# Side chains at the interface of a minibinder and a DUF6884 protein

The target is a DUF6884 domain-containing protein.

Target sequence: MQKHLILMACSATKAATAAPAFELYQGVMYSTFRANAPATLPAVVILSAKHGFLTAEQVVEPYEQRMTEARADEMLAELPDFDAIEWPAGVRSILLAGGKAYRRVMRAAIERRIELGLLDRDVTIKQTAGGIGYQRAQLGAYLRDIGRLNAGDISFVRCGSCDNMTPYTPPYPIDQCLCAECDRIVGEMRKAGEL

Starting binder: GEAQVKRLKKEIKRLGERMAKKFMKAHPDASPQQEKEFFAKLFMKVVAIVNKNTDLSKEDIHKLFEFFHELRKEIRAYIFNKKLKYREAKRAQ

All structures and outcomes here are computed predictions, and none comes from a laboratory measurement.

## Binder helices 2 and 3 and a nearby loop

The first variant, K41H on binder helix 2, is predicted to bind about as well as the starting design. Lysine rests against target M189 and L195, and histidine reaches the same residues, so the ring seems an adequate substitute for the lysine's hydrocarbon stem. The starting design remains the reference, meaning the best design so far, on which each variant is built and against which it is judged.

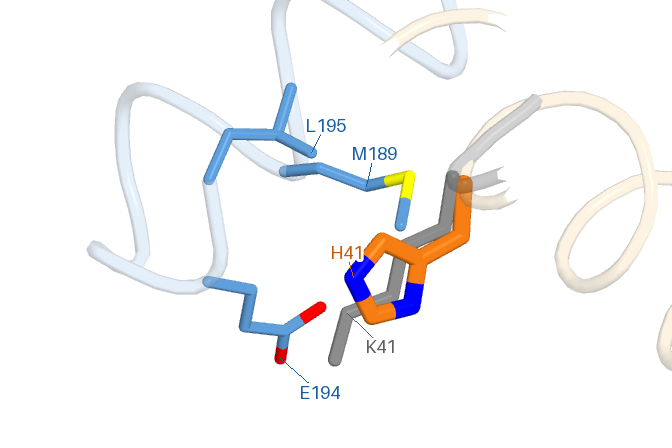
K41H beside target M189, E194 and L195, with the old side chain in gray, the new one in orange and target residues in blue. Dashes in these pictures mark polar contacts in a single prediction; the text goes by what most predictions agree on, which may be fewer bonds.

H62I, on helix 3, is predicted to impair binding and is dropped. The histidine lies against target D175 and hydrogen bonds to it. Isoleucine has no polar group to offer a carboxylate, which may explain the loss, although the variant cannot be placed on the target reliably enough to read its contacts.

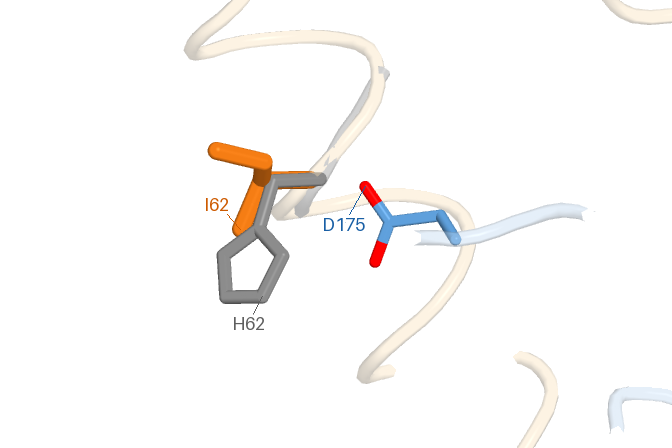
H62I near target D175, with the variant superimposed on the earlier design's pose.

With F43L on helix 2, we expect a weaker binder, so phenylalanine stays. Its ring spans target G160, S161, Q176 and L178, whereas the leucine variant has no dependable binding position. Leucine is also hydrophobic, which suggests that this patch needs the breadth or flatness of the ring as well.

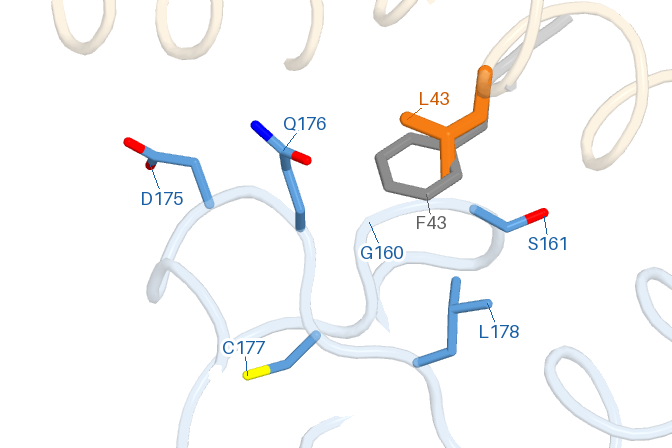
F43L among target G160, S161, Q176 and L178.

The loop mutation H27N leaves predicted binding essentially unchanged and is not kept. Neither histidine nor asparagine makes a consistent contact with the target, so there is probably little here to gain or lose.

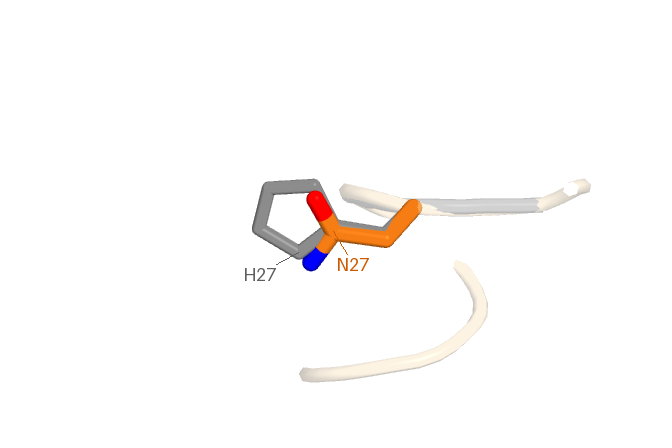
H27N, with the old binder overlaid on the new pose and no target residue near enough to draw.

## Helix 3 and the target surface around G160

R72Y, on helix 3, is predicted to bind more weakly, and the reference stands. Arginine donates a hydrogen bond to the backbone of target G160 and forms a salt bridge with target D163. The tyrosine variant's placement is uncertain, but a neutral, rigid ring cannot supply that salt bridge and may fit poorly where a flexible chain lay.

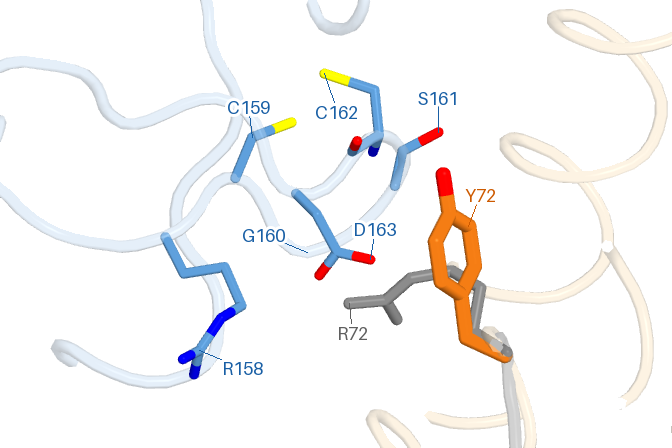
R72Y beside target R158 through D163, with the variant superimposed on the earlier design's pose.

Shortening an acid on the same helix, E66D, makes no appreciable difference to predicted binding. Both side chains form a salt bridge with target R158. Aspartate also avoids the glutamate's close approach to the negative charge of target D175, but that relief apparently counts for little, and glutamate is retained.

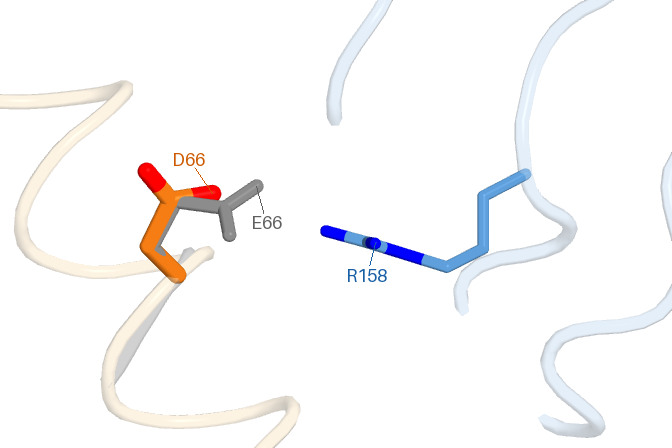
E66D and target R158, with the old binder overlaid on the new pose.

Back on helix 2, F43S is expected to be a far weaker binder and is discarded. Serine is too small to cover the surface that phenylalanine occupies across target G160, S161, Q176 and L178, and no trustworthy arrangement of the complex emerges. The penalty exceeds that for leucine, consistent with hydrophobic bulk doing part of the job and the full ring doing it best of the three.

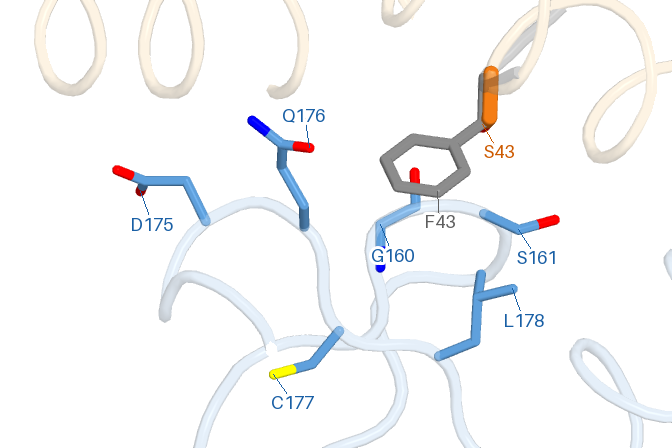
F43S among target G160, S161, Q176 and L178, with the variant superimposed on the earlier design's pose.

Predicted binding holds level with F65Y on helix 3. Tyrosine keeps the ring against target D175 and Q176 and adds a hydrogen bond to Q176. Elsewhere, binder R72 settles against target G160, and binder R76 against target C162. These additions bring no evident benefit, perhaps because a new hydrogen bond often just replaces one to water. The reference keeps F65.

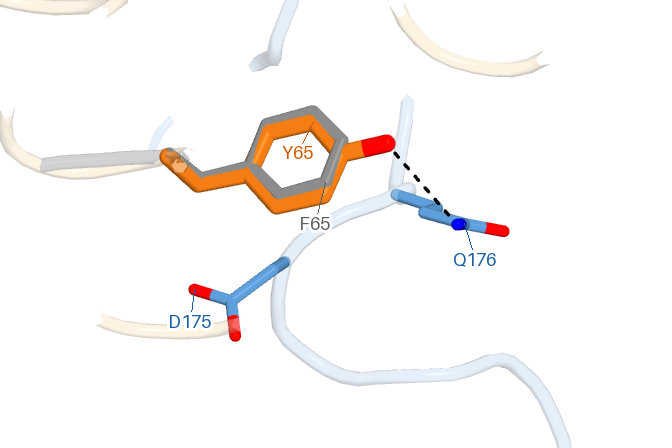
F65Y beside target D175 and Q176, with the old binder overlaid on the new pose.

R72K is predicted to bind more tightly and becomes the reference. Like arginine, lysine hydrogen bonds to the backbone of target G160 and pairs with target D163, while binder H69, a turn away on helix 3, now also leans on D163. The contacts at position 72 do not themselves explain the gain, though the slimmer side chain may leave its neighbor more room. Taken with the tyrosine result, this suggests a site suited to a flexible, positive residue.

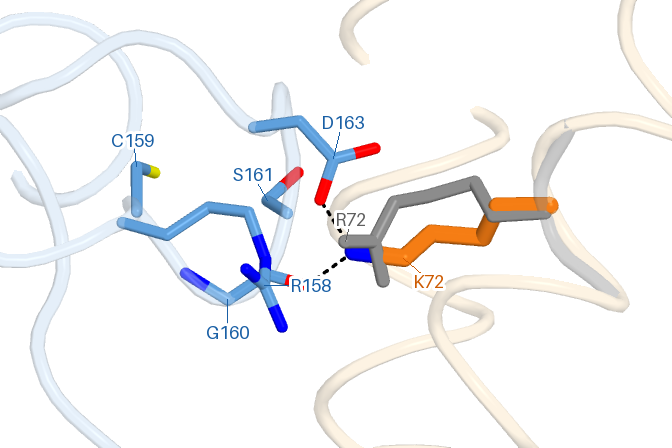
R72K with target R158, C159, G160, S161 and D163.

The same exchange one turn along, R76K, is neutral for predicted binding and is not adopted. Arginine makes a salt bridge with target D163 and a hydrogen bond to the backbone of target S161, whereas lysine keeps only the salt bridge. That backbone bond therefore looks dispensable.

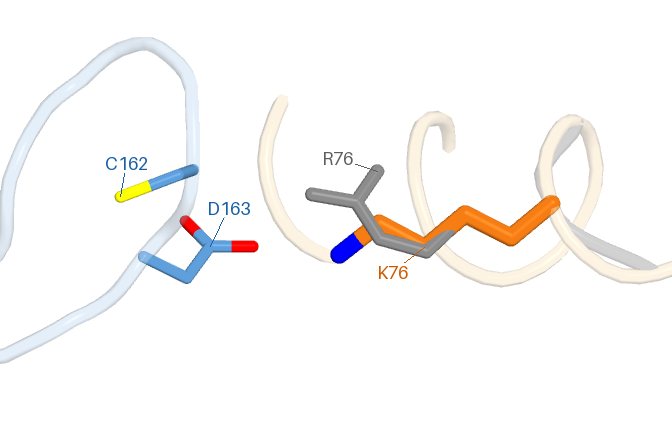
R76K near target C162 and D163, with the old binder overlaid on the new pose.

## Helix 2, target S161 and the target's C-terminal helix

K36Y is predicted to impair binding, so lysine stays. It lies along E181 and I185 of the target helix and forms a salt bridge with E181. Tyrosine keeps I185 but otherwise contacts target C162 and C182, and the binder shifts on the target. The new nonpolar contacts apparently fail to make up for the lost charge pair and the altered fit.

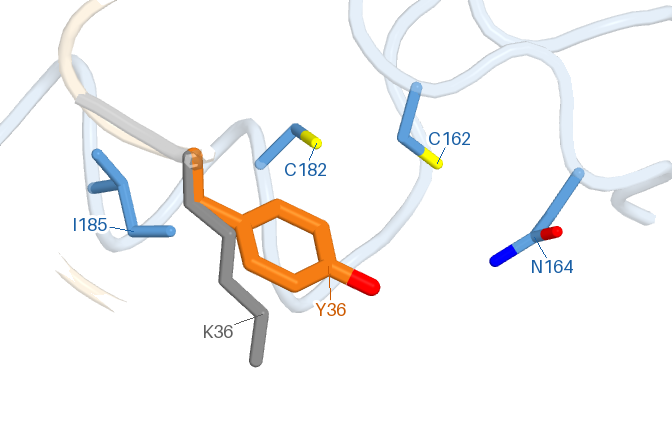
K36Y among target C162, N164, C182 and I185, with the old binder overlaid on the new pose.

For F39W, the prediction is binding on a par with the reference, which is unchanged. Binder F39 has a backbone hydrogen bond with target S161, while tryptophan only grazes that residue. Binder N51 gains a hydrogen bond to target Q176, but binder H69 loses its close fit against target D163, and binder R76 its bond to the S161 backbone. The gains and losses may cancel, or each may be minor.

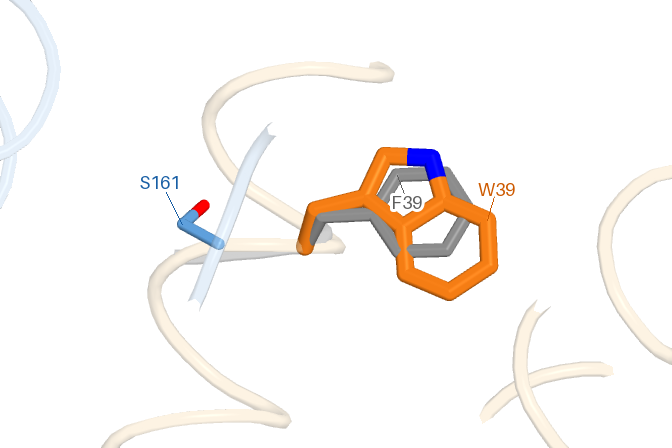
F39W next to target S161.

The charge reversal E37R is expected to give a stronger binder, and it joins R72K in the reference. Glutamate makes only glancing contact with target I185 and M189. Arginine lies against M189 and reaches target E194 to form a salt bridge. It plausibly suits this spot because its long stem can cover the methionine while its positive tip meets the acid.

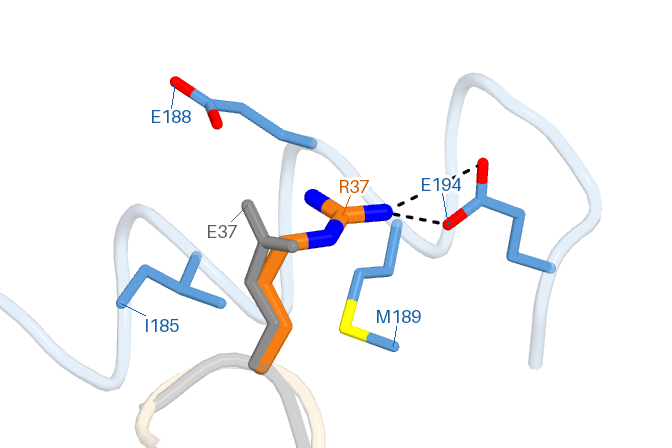
E37R alongside target I185, E188, M189 and E194.

F39S has no clear effect on predicted binding and is left behind. In the current reference the phenylalanine only brushes target S161, and serine does the same. Since both tryptophan and serine are tolerated, this side chain seems to contribute little, in sharp contrast to binder F43 one turn away.

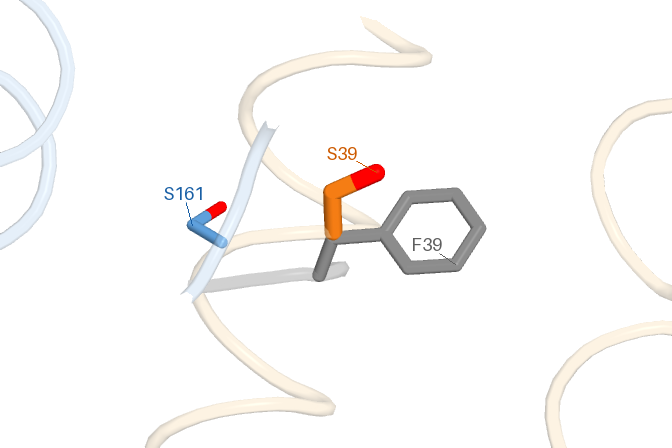
F39S next to target S161.

## Helix 3 and the target loops around P20 and V59

A77V is predicted to improve binding and is carried forward with E37R/R72K. Alanine has no persistent partner, while the larger valine meets target V59 in a hydrophobic contact. Its neighbors adjust too: binder K73 rests on target P20 and forms a salt bridge with target E23, and binder K72 fits against target D163, although binder R76 loses its hydrogen bond to the target S161 backbone. The benefit may come from both the valine contact and the way this stretch of helix sits.

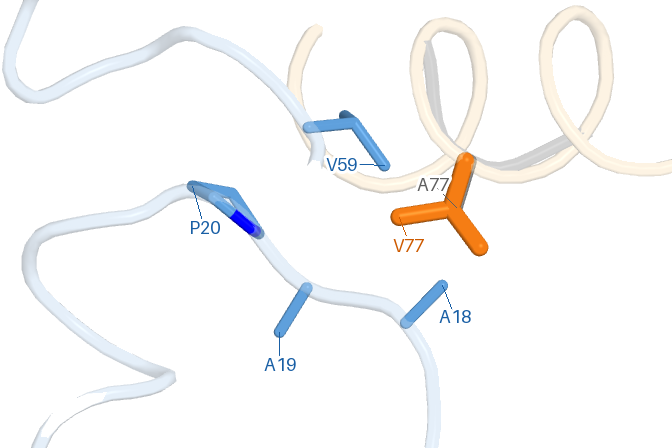
A77V facing target A18, A19, P20 and V59, with the old binder overlaid on the new pose.

Two turns farther along, L84K is predicted to bind more tightly and is also kept. Leucine hardly reaches target E61, whereas lysine forms a salt bridge with it. The likely reason for the gain is that an acidic loop residue now has a complementary charge where it had only a nonpolar neighbor.

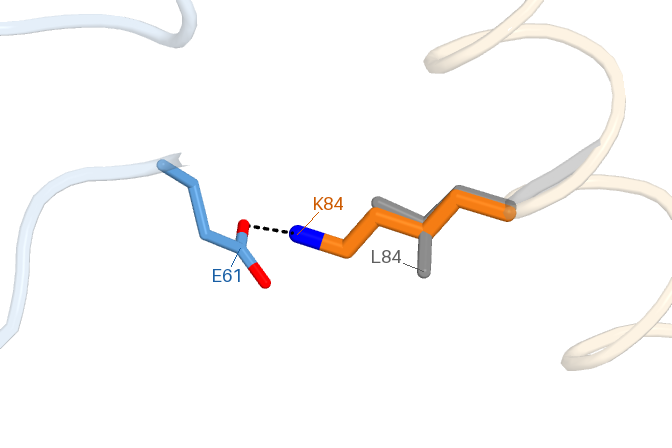
L84K opposite target E61.

## The interface as a whole

The best design is E37R/R72K/A77V/L84K. It is predicted to bind far more tightly than the start, and its interface is modelled with confidence.

Final binder: GEAQVKRLKKEIKRLGERMAKKFMKAHPDASPQQEKRFFAKLFMKVVAIVNKNTDLSKEDIHKLFEFFHELKKEIRVYIFNKKKKYREAKRAQ

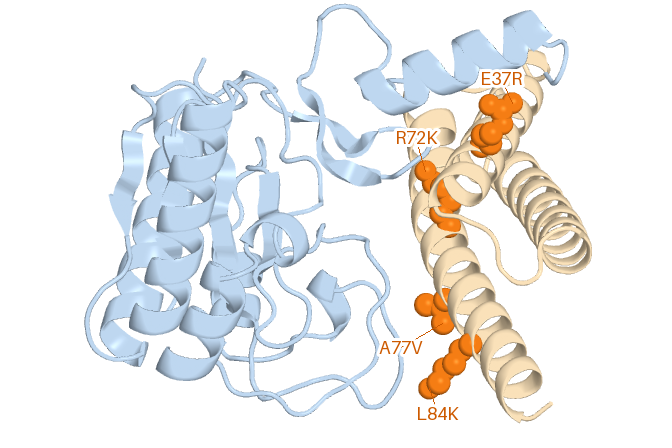
The whole final complex, with the target in pale blue, the binder in pale orange and the side chains of E37R/R72K/A77V/L84K as orange spheres.

On helix 2, the predictions favor a broad hydrophobic ring at binder position 43, covering target G160, S161, Q176 and L178. They also favor long, positive side chains at 36 and 37, which pair with target E181 and E194 while lying against I185 and M189. Binder K41, M44 and V47 extend this surface. Histidine serves equally at 41, while 44 and 47 are untested.

On helix 3, they favor histidine over isoleucine at 62, where it hydrogen bonds to target D175, and lysine over arginine or tyrosine at 72, facing target G160 and D163. Farther along, they prefer a small branched hydrophobe at 77 against target V59 and a positive charge at 84 opposite target E61. Binder H69, K73 and F80 also contact the target, though no variant tests them. Either phenylalanine or tyrosine serves at 65, either acid at 66, and either arginine or lysine at 76, while the changes tried at 27 and 39 make little difference.

The changes to avoid, by these predictions, are shrinking binder F43, putting an aliphatic residue at 62, and trading the positive charge at 36 or 72 for tyrosine. The favored binder keeps its central ring and meets the target's acidic residues with flexible, positive side chains.